A nanobody against a Microbacterium glycosyltransferase

The starting design is a nanobody modelled with its CDR2 and CDR3 loops against a glycosyltransferase involved in cell wall biosynthesis, from Microbacterium endophyticum. All structures and binding effects described here come from computation, and none from experiment.

Target sequence, possibly a single domain of the protein: MSYLQALSAGVPTIALEGNAVADDVAAHETGVVVSDLAQVNDWLSREDEVQHWGAHARQRFEHAFSKEAWLLRITQVYKELVP

Starting nanobody: QVQLQESGGGLVQAGGSLTLSCAVSGLIDSIKLMGWFRQAPGKEREFVAAILSASGRTYYTDSVKGRFTISRDNAKNTVFLQMNSLKPEDTAVYYCAATTRVITIGYYDEEVYGYWGQGTQVTVSS

Co-folded model of the target and the binder:
């Protein structure tokens, strides 16, 4: 499952340190970034954390990657180019 | 690189409050996680609190929840540990720590942190 697919479904991402999406996951709380997969067991038992990360995954998708978010960004670029 | 300097330690009566400061210098924009650890006499150093730079999310060891608050002052490049309702069990050398690694789990593990201060003594008398 790709990162964008996980975000759109509200599914938390487990990213290894150094993965291309790790910075986005950490910054937007769309899941967890781990150095060792053994650490994953700890977060699977934390239902409130899982709900938190899932909600943030959906919010990240809505604000950055939806059709509406894309239209907003391209409109802003045009505004910055026209004095 | 990154340099950390703790201050604010001292002697305080049980039930009292104390604020520790950690002044951060060097490549401060590269810091992704800051934490406080403590080491009581004869014990291993233990995790106290952490703050993620990007999200501002905080974590605490169970014994300090509700009494300690970690925070960051972006204007002063300083991390704080507000300690309230202090107990004799809180007596320890407190260390500020930082890492440039992008991780969100493992904040409690001292091996994650590559930069450490020299420590400040906190003594809580009964």
């Amino acid at each position: 499952m790709s990162y964008l697919q996980a975000l759109s479904a509200g599914v938390p991402t487990i990213a290894l340190e150094g993965n291309a999406v790790a910075d986005d996951v950490a910054a937007h709380e769309t899941g967890v970034v781990v150095s060792d997969l053994a650490q994953v067991n700890d977060w699977l038992s934390r239902e409130d954390e899982v709900q938190h990360w899932g909600a943030h995954a959906r919010q990240r998708f809505e604000h950055a990657f939806s059709k509406e978010a894309w239209l907003l960004r391209i409109t802003q670029v045009y505004k910055e180019l026209v004095p | 690189q990154v340099q950390l300097q703790e201050s604010g330690g001292g002697l305080v009566q049980a039930g009292g409050s104390l604020t520790l400061s950690c002044a951060v210098s060097g490549l401060i924009d590269s810091i992704k996680l800051m934490g406080w650890f403590r080491q009581a006499p004869g014990k291993e150093r233990e995790f106290v609190a952490a703050i993620l730079s990007a999200s501002g999310r905080t974590y605490y060891t169970d014994s300090v929840k509700g009494r300690f608050t970690i925070s960051r002052d972006n204007a002063k490049n300083t991390v704080f540990l507000q300690m309230n309702s202090l107990k004799p069990e809180d007596t320890a050398v407190y260390y500020c720590a930082a890492t440039t690694r992008v991780i969100t789990i493992g904040y409690y593990d001292e091996e994650v942190y590559g930069y450490w201060g020299q420590g400040t003594q906190v003594t809580v008398s009964s």

Residues are numbered sequentially along each chain, without an antibody numbering scheme. In CDR3, Thr104 and Ile105 form backbone hydrogen bonds with Val33 in a target strand, and Ile105 lies against the target's Val32, Val34 and Gln39. Arg101 makes a salt bridge to the target's Glu17, which Ile103 also touches, while Val102 meets the helical Ala22 and Asp23. In CDR2, Ala54 rests on the target's Ala27 and Ser55 on Glu29. Arg57 also touches Glu29, and forms a salt bridge with Glu49 and a hydrogen bond with His52.

Every mutation is in the nanobody. Each mutant is built on and compared with the reference, the best design so far, which is initially the starting design.

1. Q: What does p.Tyr107Phe do in CDR3? A: Predicted affinity increases, and this mutant becomes the reference. Tyr107 has no stable target contact, whereas Phe107 settles against the target's Trp43. The nanobody's Arg57 also gains packing against His52. Removing the hydroxyl leaves a less polar ring, which plausibly suits the aromatic surface of a tryptophan.

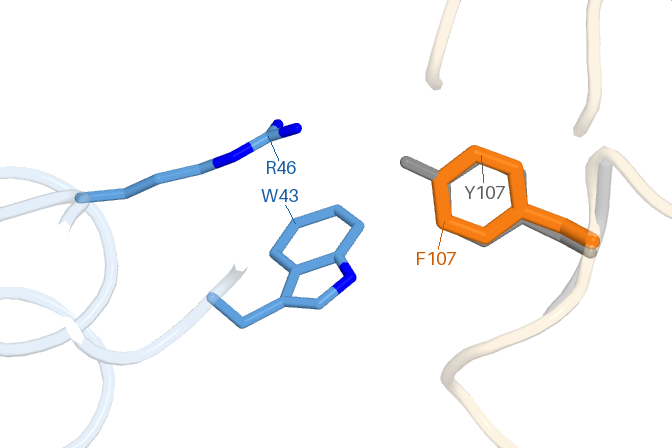
The site of p.Tyr107Phe, with the old side chain in gray, the new one in orange and the target's Trp43 and Arg46 in blue. Throughout, dashed lines are the polar contacts of just the one model drawn; the text counts only contacts that most of the models share.

2. Q: What follows from p.Arg101Ser, also in CDR3? A: Predicted affinity decreases sharply. Arg101 lies against the target's Glu17 and pairs with its negative charge, and the serine mutant cannot be placed reliably on the target. Serine is short and neutral, so losing the salt bridge is a likely cause.

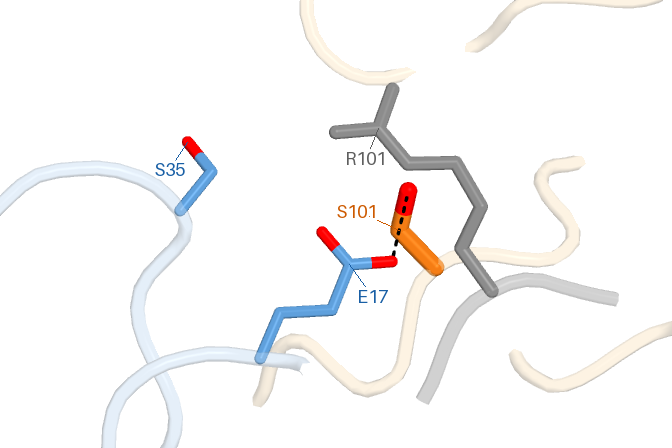
A view of p.Arg101Ser with the target's Glu17 and Ser35.

3. Q: How do p.Arg57His and p.Tyr59Phe fare together in CDR2? A: There is a large decrease in predicted affinity. In the reference, Arg57 engages the target's Glu29, Glu49 and His52, and Tyr59 touches Trp43. The mutant has no dependable binding position. Histidine lacks arginine's reach and is mostly neutral, while phenylalanine lacks tyrosine's hydroxyl, but this pair cannot tell us how much each change matters.

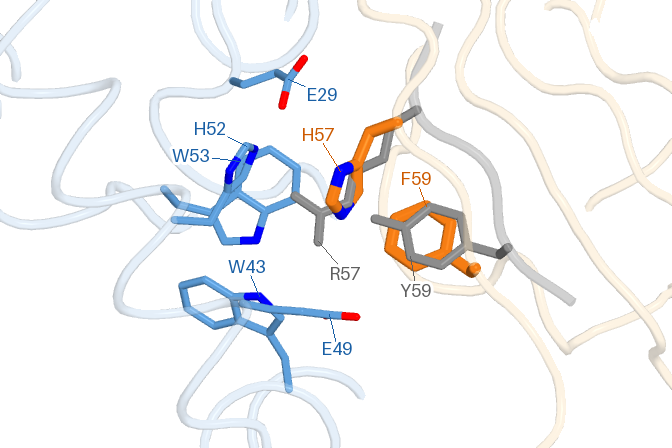
Both p.Arg57His and p.Tyr59Phe, shown with the target's Glu29, Trp43, Glu49 and His52.

4. Q: What happens with p.Ile103Met in CDR3? A: Predicted affinity decreases. Methionine keeps isoleucine's contact with the target's Glu17 and adds Ser35. Nearby, the nanobody's Ile105 gains contact with Gln39 but loses its backbone hydrogen bond to Val33. A flexible, unbranched side chain may hold this part of the loop less firmly, even while touching more of the target.

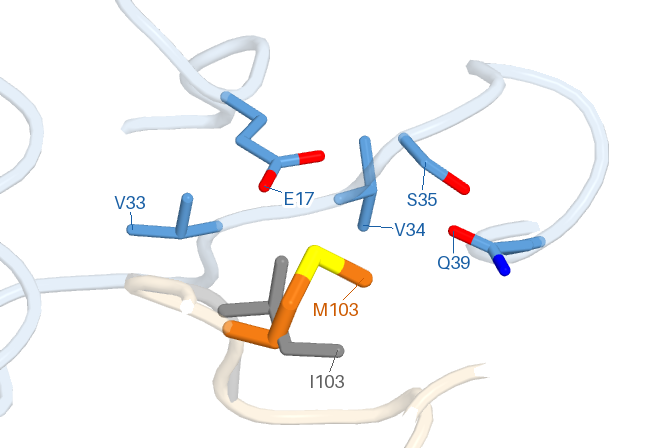
The p.Ile103Met site with the target's Glu17, Val33, Val34 and Ser35.

5. Q: And p.Ile105Pro, further along CDR3? A: Predicted affinity decreases steeply, with no trustworthy arrangement of the complex. Ile105 in the reference covers the target's Val32, Val34 and Trp43 and bonds to the Val33 backbone. Proline offers less hydrophobic reach, has no backbone NH and restricts the loop's shape, any of which could spoil the fit along a strand.

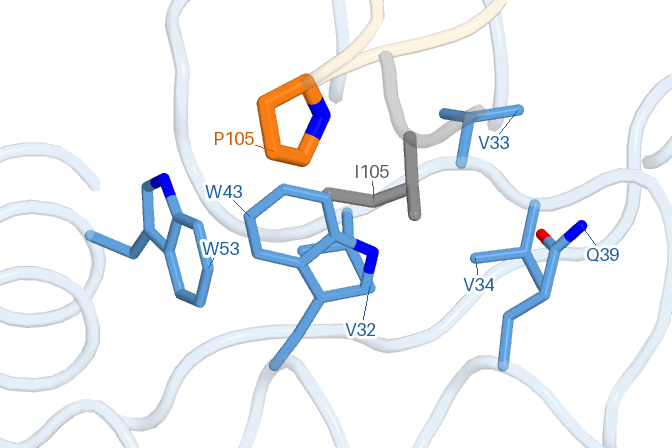
A close-up of p.Ile105Pro with the target's Val32, Val33, Val34 and Trp43.

6. Q: What comes of combining p.Ala54Met in CDR2 with p.Gly106Gln in CDR3? A: Predicted affinity increases, and both mutations pass into the new reference. Where Ala54 touches only the target's Ala27, Met54 spreads over Asp23, Ala26 and Ala27. Gly106 just grazes Gln39, but Gln106 lies against Val34 and Gln39 and hydrogen-bonds to the backbone and side chain of Ser35. The nanobody's Ile105 gains Trp53 while losing its backbone bond to Val33, and Val102 lets go of Asp23. Wider helix coverage and new polar bonds could both help, and their shares cannot be separated.

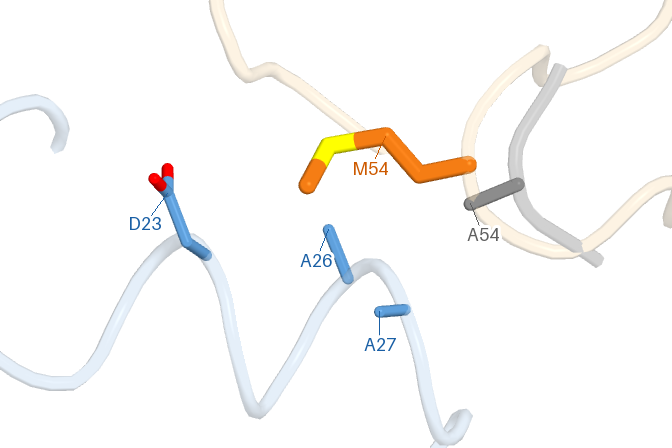
The p.Ala54Met mutation with the target's Asp23, Ala26 and Ala27.

7. Q: What is the effect of p.Tyr108Glu in CDR3? A: Predicted affinity is essentially unchanged, so the reference keeps Tyr108. The tyrosine only brushes the target's Gln39 and Trp43, and the glutamate makes no lasting contact. Since an aromatic ring can give way to a charge with so little effect, this position probably sits at the margin of the interface.

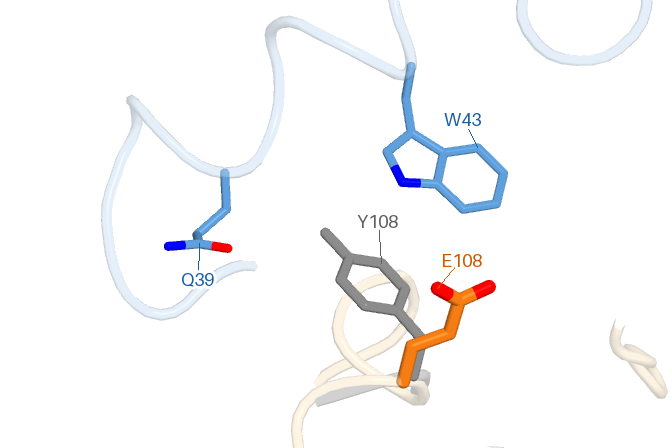
A view of p.Tyr108Glu with the target's Gln39 and Trp43.

8. Q: What about p.Thr104Tyr with p.Gln106His, both in CDR3? A: The pair decreases predicted affinity greatly and leaves the binding position uncertain. Thr104 in the reference fits against the target's Ala26 and Val33 and bonds to the Val33 backbone, while Gln106 bonds to Ser35. Tyrosine may be too bulky for the first site, and histidine may misplace the polar atoms at the second. Either or both could be responsible.

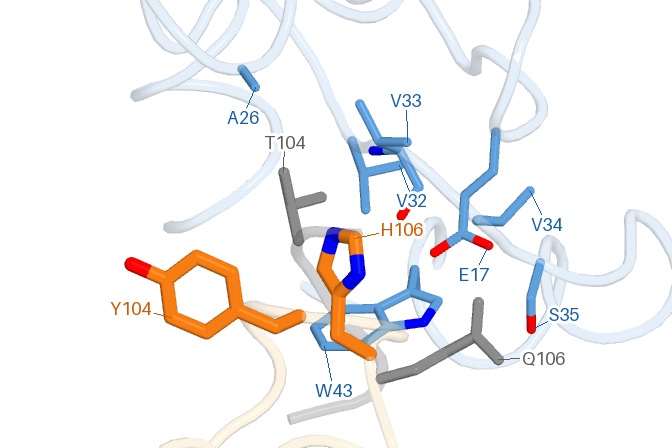
The p.Thr104Tyr and p.Gln106His sites with the target's Ala26, Val33, Val34 and Ser35.

9. Q: Where does p.Phe107Pro lead in CDR3? A: To a large decrease in predicted affinity. Proline fails to maintain phenylalanine's contact with the target's Trp43. In CDR2, Tyr59 also loses Trp43 and Arg57 loses His52. New contacts from the nanobody's Val102 to Val33, and from Ile105 and Gln106 to Gln39, do not compensate. The phenyl ring may help seat both loops, although proline's backbone constraint could also explain the disturbance.

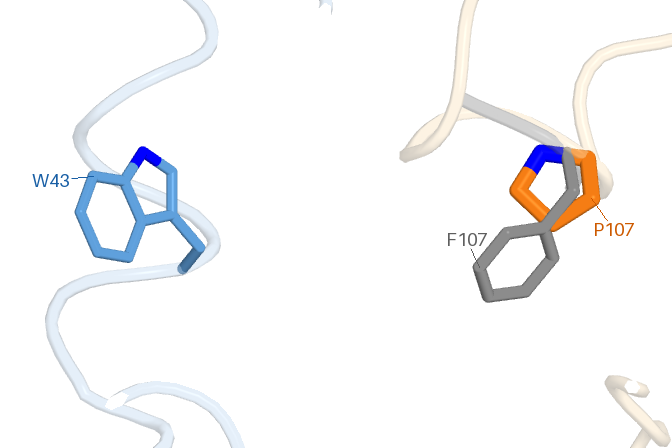
A close-up of p.Phe107Pro with the target's Trp43.

10. Q: How does p.Arg57Ile fare in CDR2? A: Predicted affinity decreases markedly. Arg57 in the reference forms salt bridges with the target's Glu29 and Glu49, and both touches and hydrogen-bonds to His52. Isoleucine retains only packing against Glu29. This single mutation suggests that the acidic patch calls for a long, positively charged side chain.

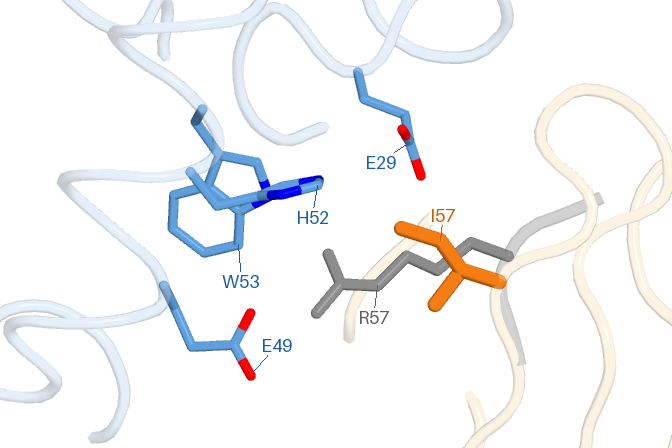
The p.Arg57Ile site with the target's Glu29, Glu49, His52 and Trp53.

11. Q: What does p.Ile105Leu do in CDR3? A: It decreases predicted affinity. Leucine keeps isoleucine's contacts with the target's Val32, Val34, Trp43 and Trp53 and adds Val40, while the nanobody's Tyr108 gains a hydrogen bond to Gln39. These contacts do not explain the decrease. One possibility is that isoleucine, which branches next to the backbone, better suits an extended chain beside the target strand.

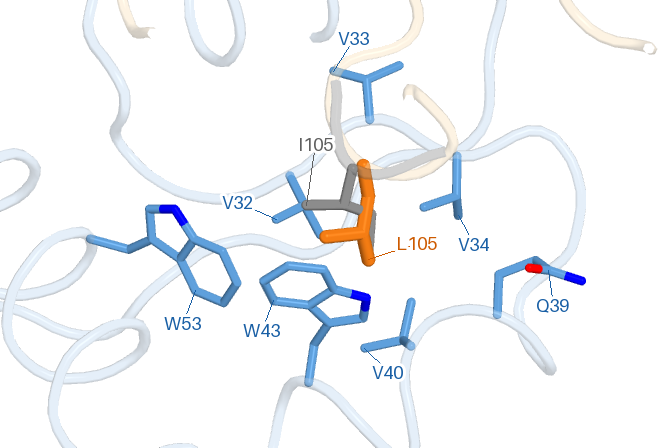
A view of p.Ile105Leu with the target's Val32, Val34, Val40, Trp43 and Trp53.

12. Q: What happens when p.Tyr59Phe is made alone in CDR2? A: Predicted affinity decreases. Phe59 does not hold the contact that Tyr59 makes with the target's Trp43, and the nanobody's Arg57 loses its packing and hydrogen bond with His52. The hydroxyl may help orient this part of CDR2, though it has no identified hydrogen bond to the target. The same chemical change thus has opposite effects at positions 59 and 107.

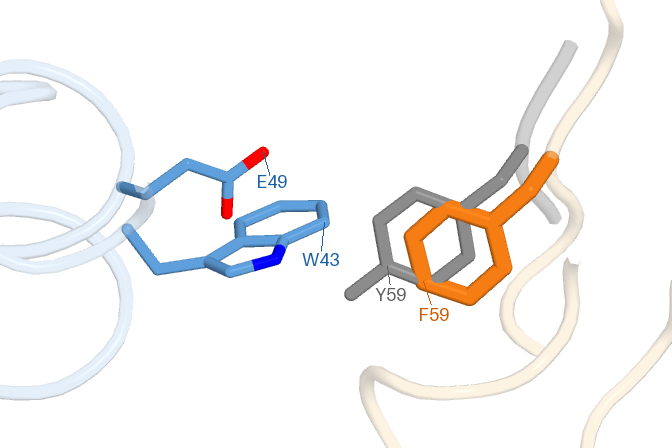
A close-up of p.Tyr59Phe with the target's Trp43 and Glu49.

13. Q: What results from p.Thr104Gln in CDR3? A: Predicted affinity decreases heavily, and no reliable complex emerges. Thr104 nestles against the target's Ala26 and Val33, hydrogen-bonding to the Val33 backbone through both its own backbone and its hydroxyl. Glutamine is also polar, but its amide lies farther out. The site seems to need a compact residue, which would also fit the result for the mutant containing Tyr104.

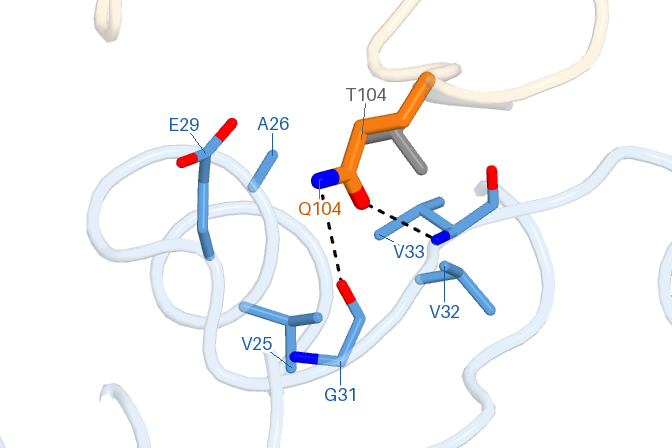
The p.Thr104Gln site with the target's Val25, Ala26, Val32 and Val33.

14. Q: How does p.Ile103Leu compare in CDR3? A: Predicted affinity increases, making this mutant the reference. Isoleucine touches only the target's Glu17, while leucine also reaches Val34 and Ser35. Moving the branch one carbon outward appears to fit this surface better. The gain comes despite the loss of the hydrogen bond between the nanobody's Arg57 and His52, so that bond seems dispensable.

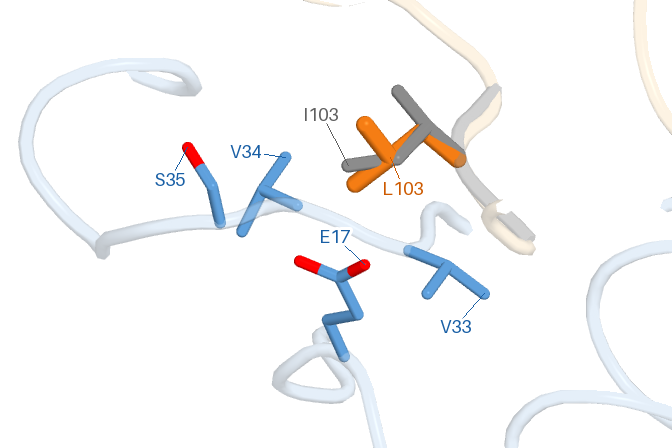
A view of p.Ile103Leu with the target's Glu17, Val34 and Ser35.

15. Q: What about p.Leu103Tyr at the same position? A: A large decrease in predicted affinity follows. Tyrosine touches the same target residues as leucine: Glu17, Val34 and Ser35. However, the nanobody's Val102 shifts from Ala22 to Val33, and Arg57 loses its packing against Glu29. The larger ring may be accommodated only by displacing other parts of the nanobody.

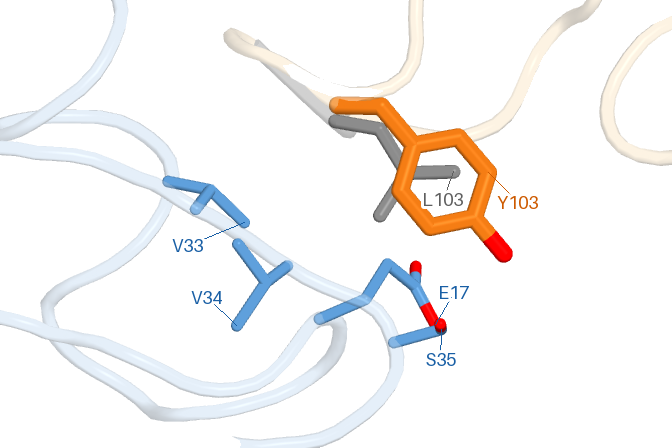
A close-up of p.Leu103Tyr with the target's Glu17, Val34 and Ser35.

16. Q: What does p.Phe107Tyr do, restoring the original CDR3 residue? A: Predicted affinity decreases, in agreement with the first mutant. This time either ring lies against the target's Trp43, so the mere presence of that contact cannot explain the preference for phenylalanine. The hydroxyl may carry a cost if it is partly shielded from water without finding a partner.

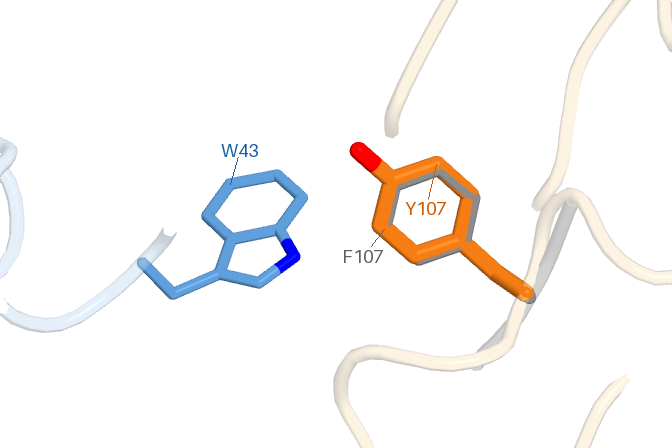
The p.Phe107Tyr site with the target's Trp43.

17. Q: And p.Leu103Met in CDR3? A: This mutation decreases predicted affinity. Methionine preserves leucine's contacts with the target's Glu17, Val34 and Ser35, while the nanobody's Val102 gains Val33 and Gln106 gains Val34. The contacts offer no clear reason for the decrease. Methionine has now trailed both isoleucine and leucine, which suggests a preference for a branched, less flexible aliphatic side chain.

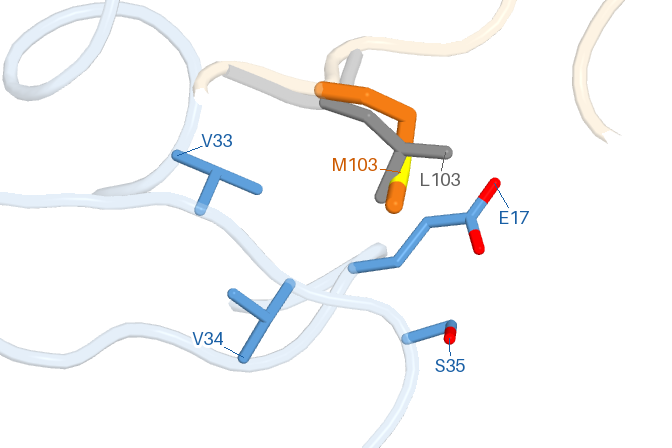
A view of p.Leu103Met with the target's Glu17, Val34 and Ser35.

18. Q: What comes of p.Arg57Asn in CDR2 together with p.Gln106Tyr in CDR3? A: Predicted affinity decreases strongly, and the mutant has no convincing placement on the target. Asparagine cannot supply Arg57's salt bridges to the target's Glu29 and Glu49, and tyrosine is unlikely to reproduce Gln106's hydrogen bonds to Ser35. The earlier isoleucine mutant makes losing Arg57 a plausible cause, but the effect of Tyr106 alone is unknown.

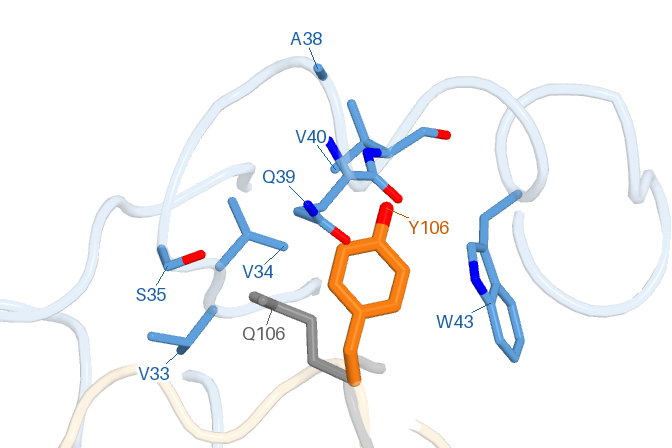
The p.Gln106Tyr mutation, laid onto the earlier design's pose, with the target's Val34, Ser35, Gln39 and Trp43.

The best design overall is mutant 14, which carries p.Ala54Met, p.Ile103Leu, p.Gly106Gln and p.Tyr107Phe. Its predicted affinity is far higher than that of the starting design, and its interface is modelled with confidence.

Final nanobody: QVQLQESGGGLVQAGGSLTLSCAVSGLIDSIKLMGWFRQAPGKEREFVAAILSMSGRTYYTDSVKGRFTISRDNAKNTVFLQMNSLKPEDTAVYYCAATTRVLTIQFYDEEVYGYWGQGTQVTVSS

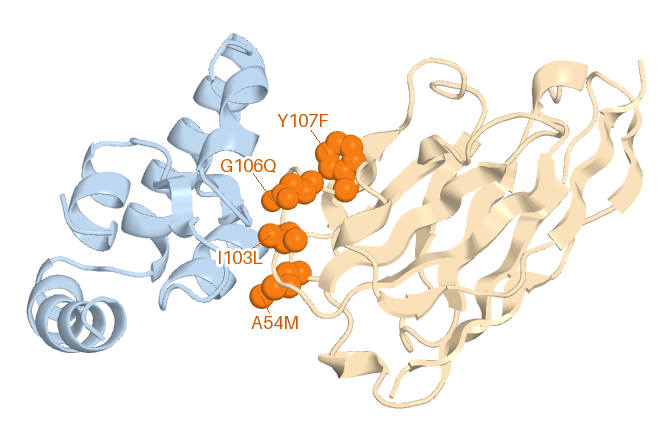
The whole final complex, with the target in pale blue, the nanobody in pale orange and the side chains that differ from the start as orange spheres.

What does this target want from a binder? The predictions favor a CDR3 that runs along the target's Val32 to Val34 strand. A compact Thr104 bonds to the Val33 backbone, and Ile105 covers the hydrophobic patch of Val32, Val34, Trp43 and Trp53. Beside them, the branched Leu103 fits against Glu17, Val34 and Ser35, and the nonpolar ring of Phe107 meets Trp43.

They also favor long, positive side chains facing the target's acids, with Arg101 at Glu17 and Arg57 at Glu29 and Glu49, and a tyrosine at nanobody position 59 beside Trp43. Met54 across the target's helix and Gln106 bonded to Ser35 are supported as a pair, while position 108 appears tolerant.

The predictions argue against replacing either arginine with a shorter, neutral residue, enlarging Thr104, putting proline at 105 or 107, or using methionine or tyrosine at 103. Even close substitutes, such as leucine at 105, phenylalanine at 59 and tyrosine at 107, decrease predicted affinity, so the exact shape and polarity of a side chain appear to matter more than how many target residues it touches.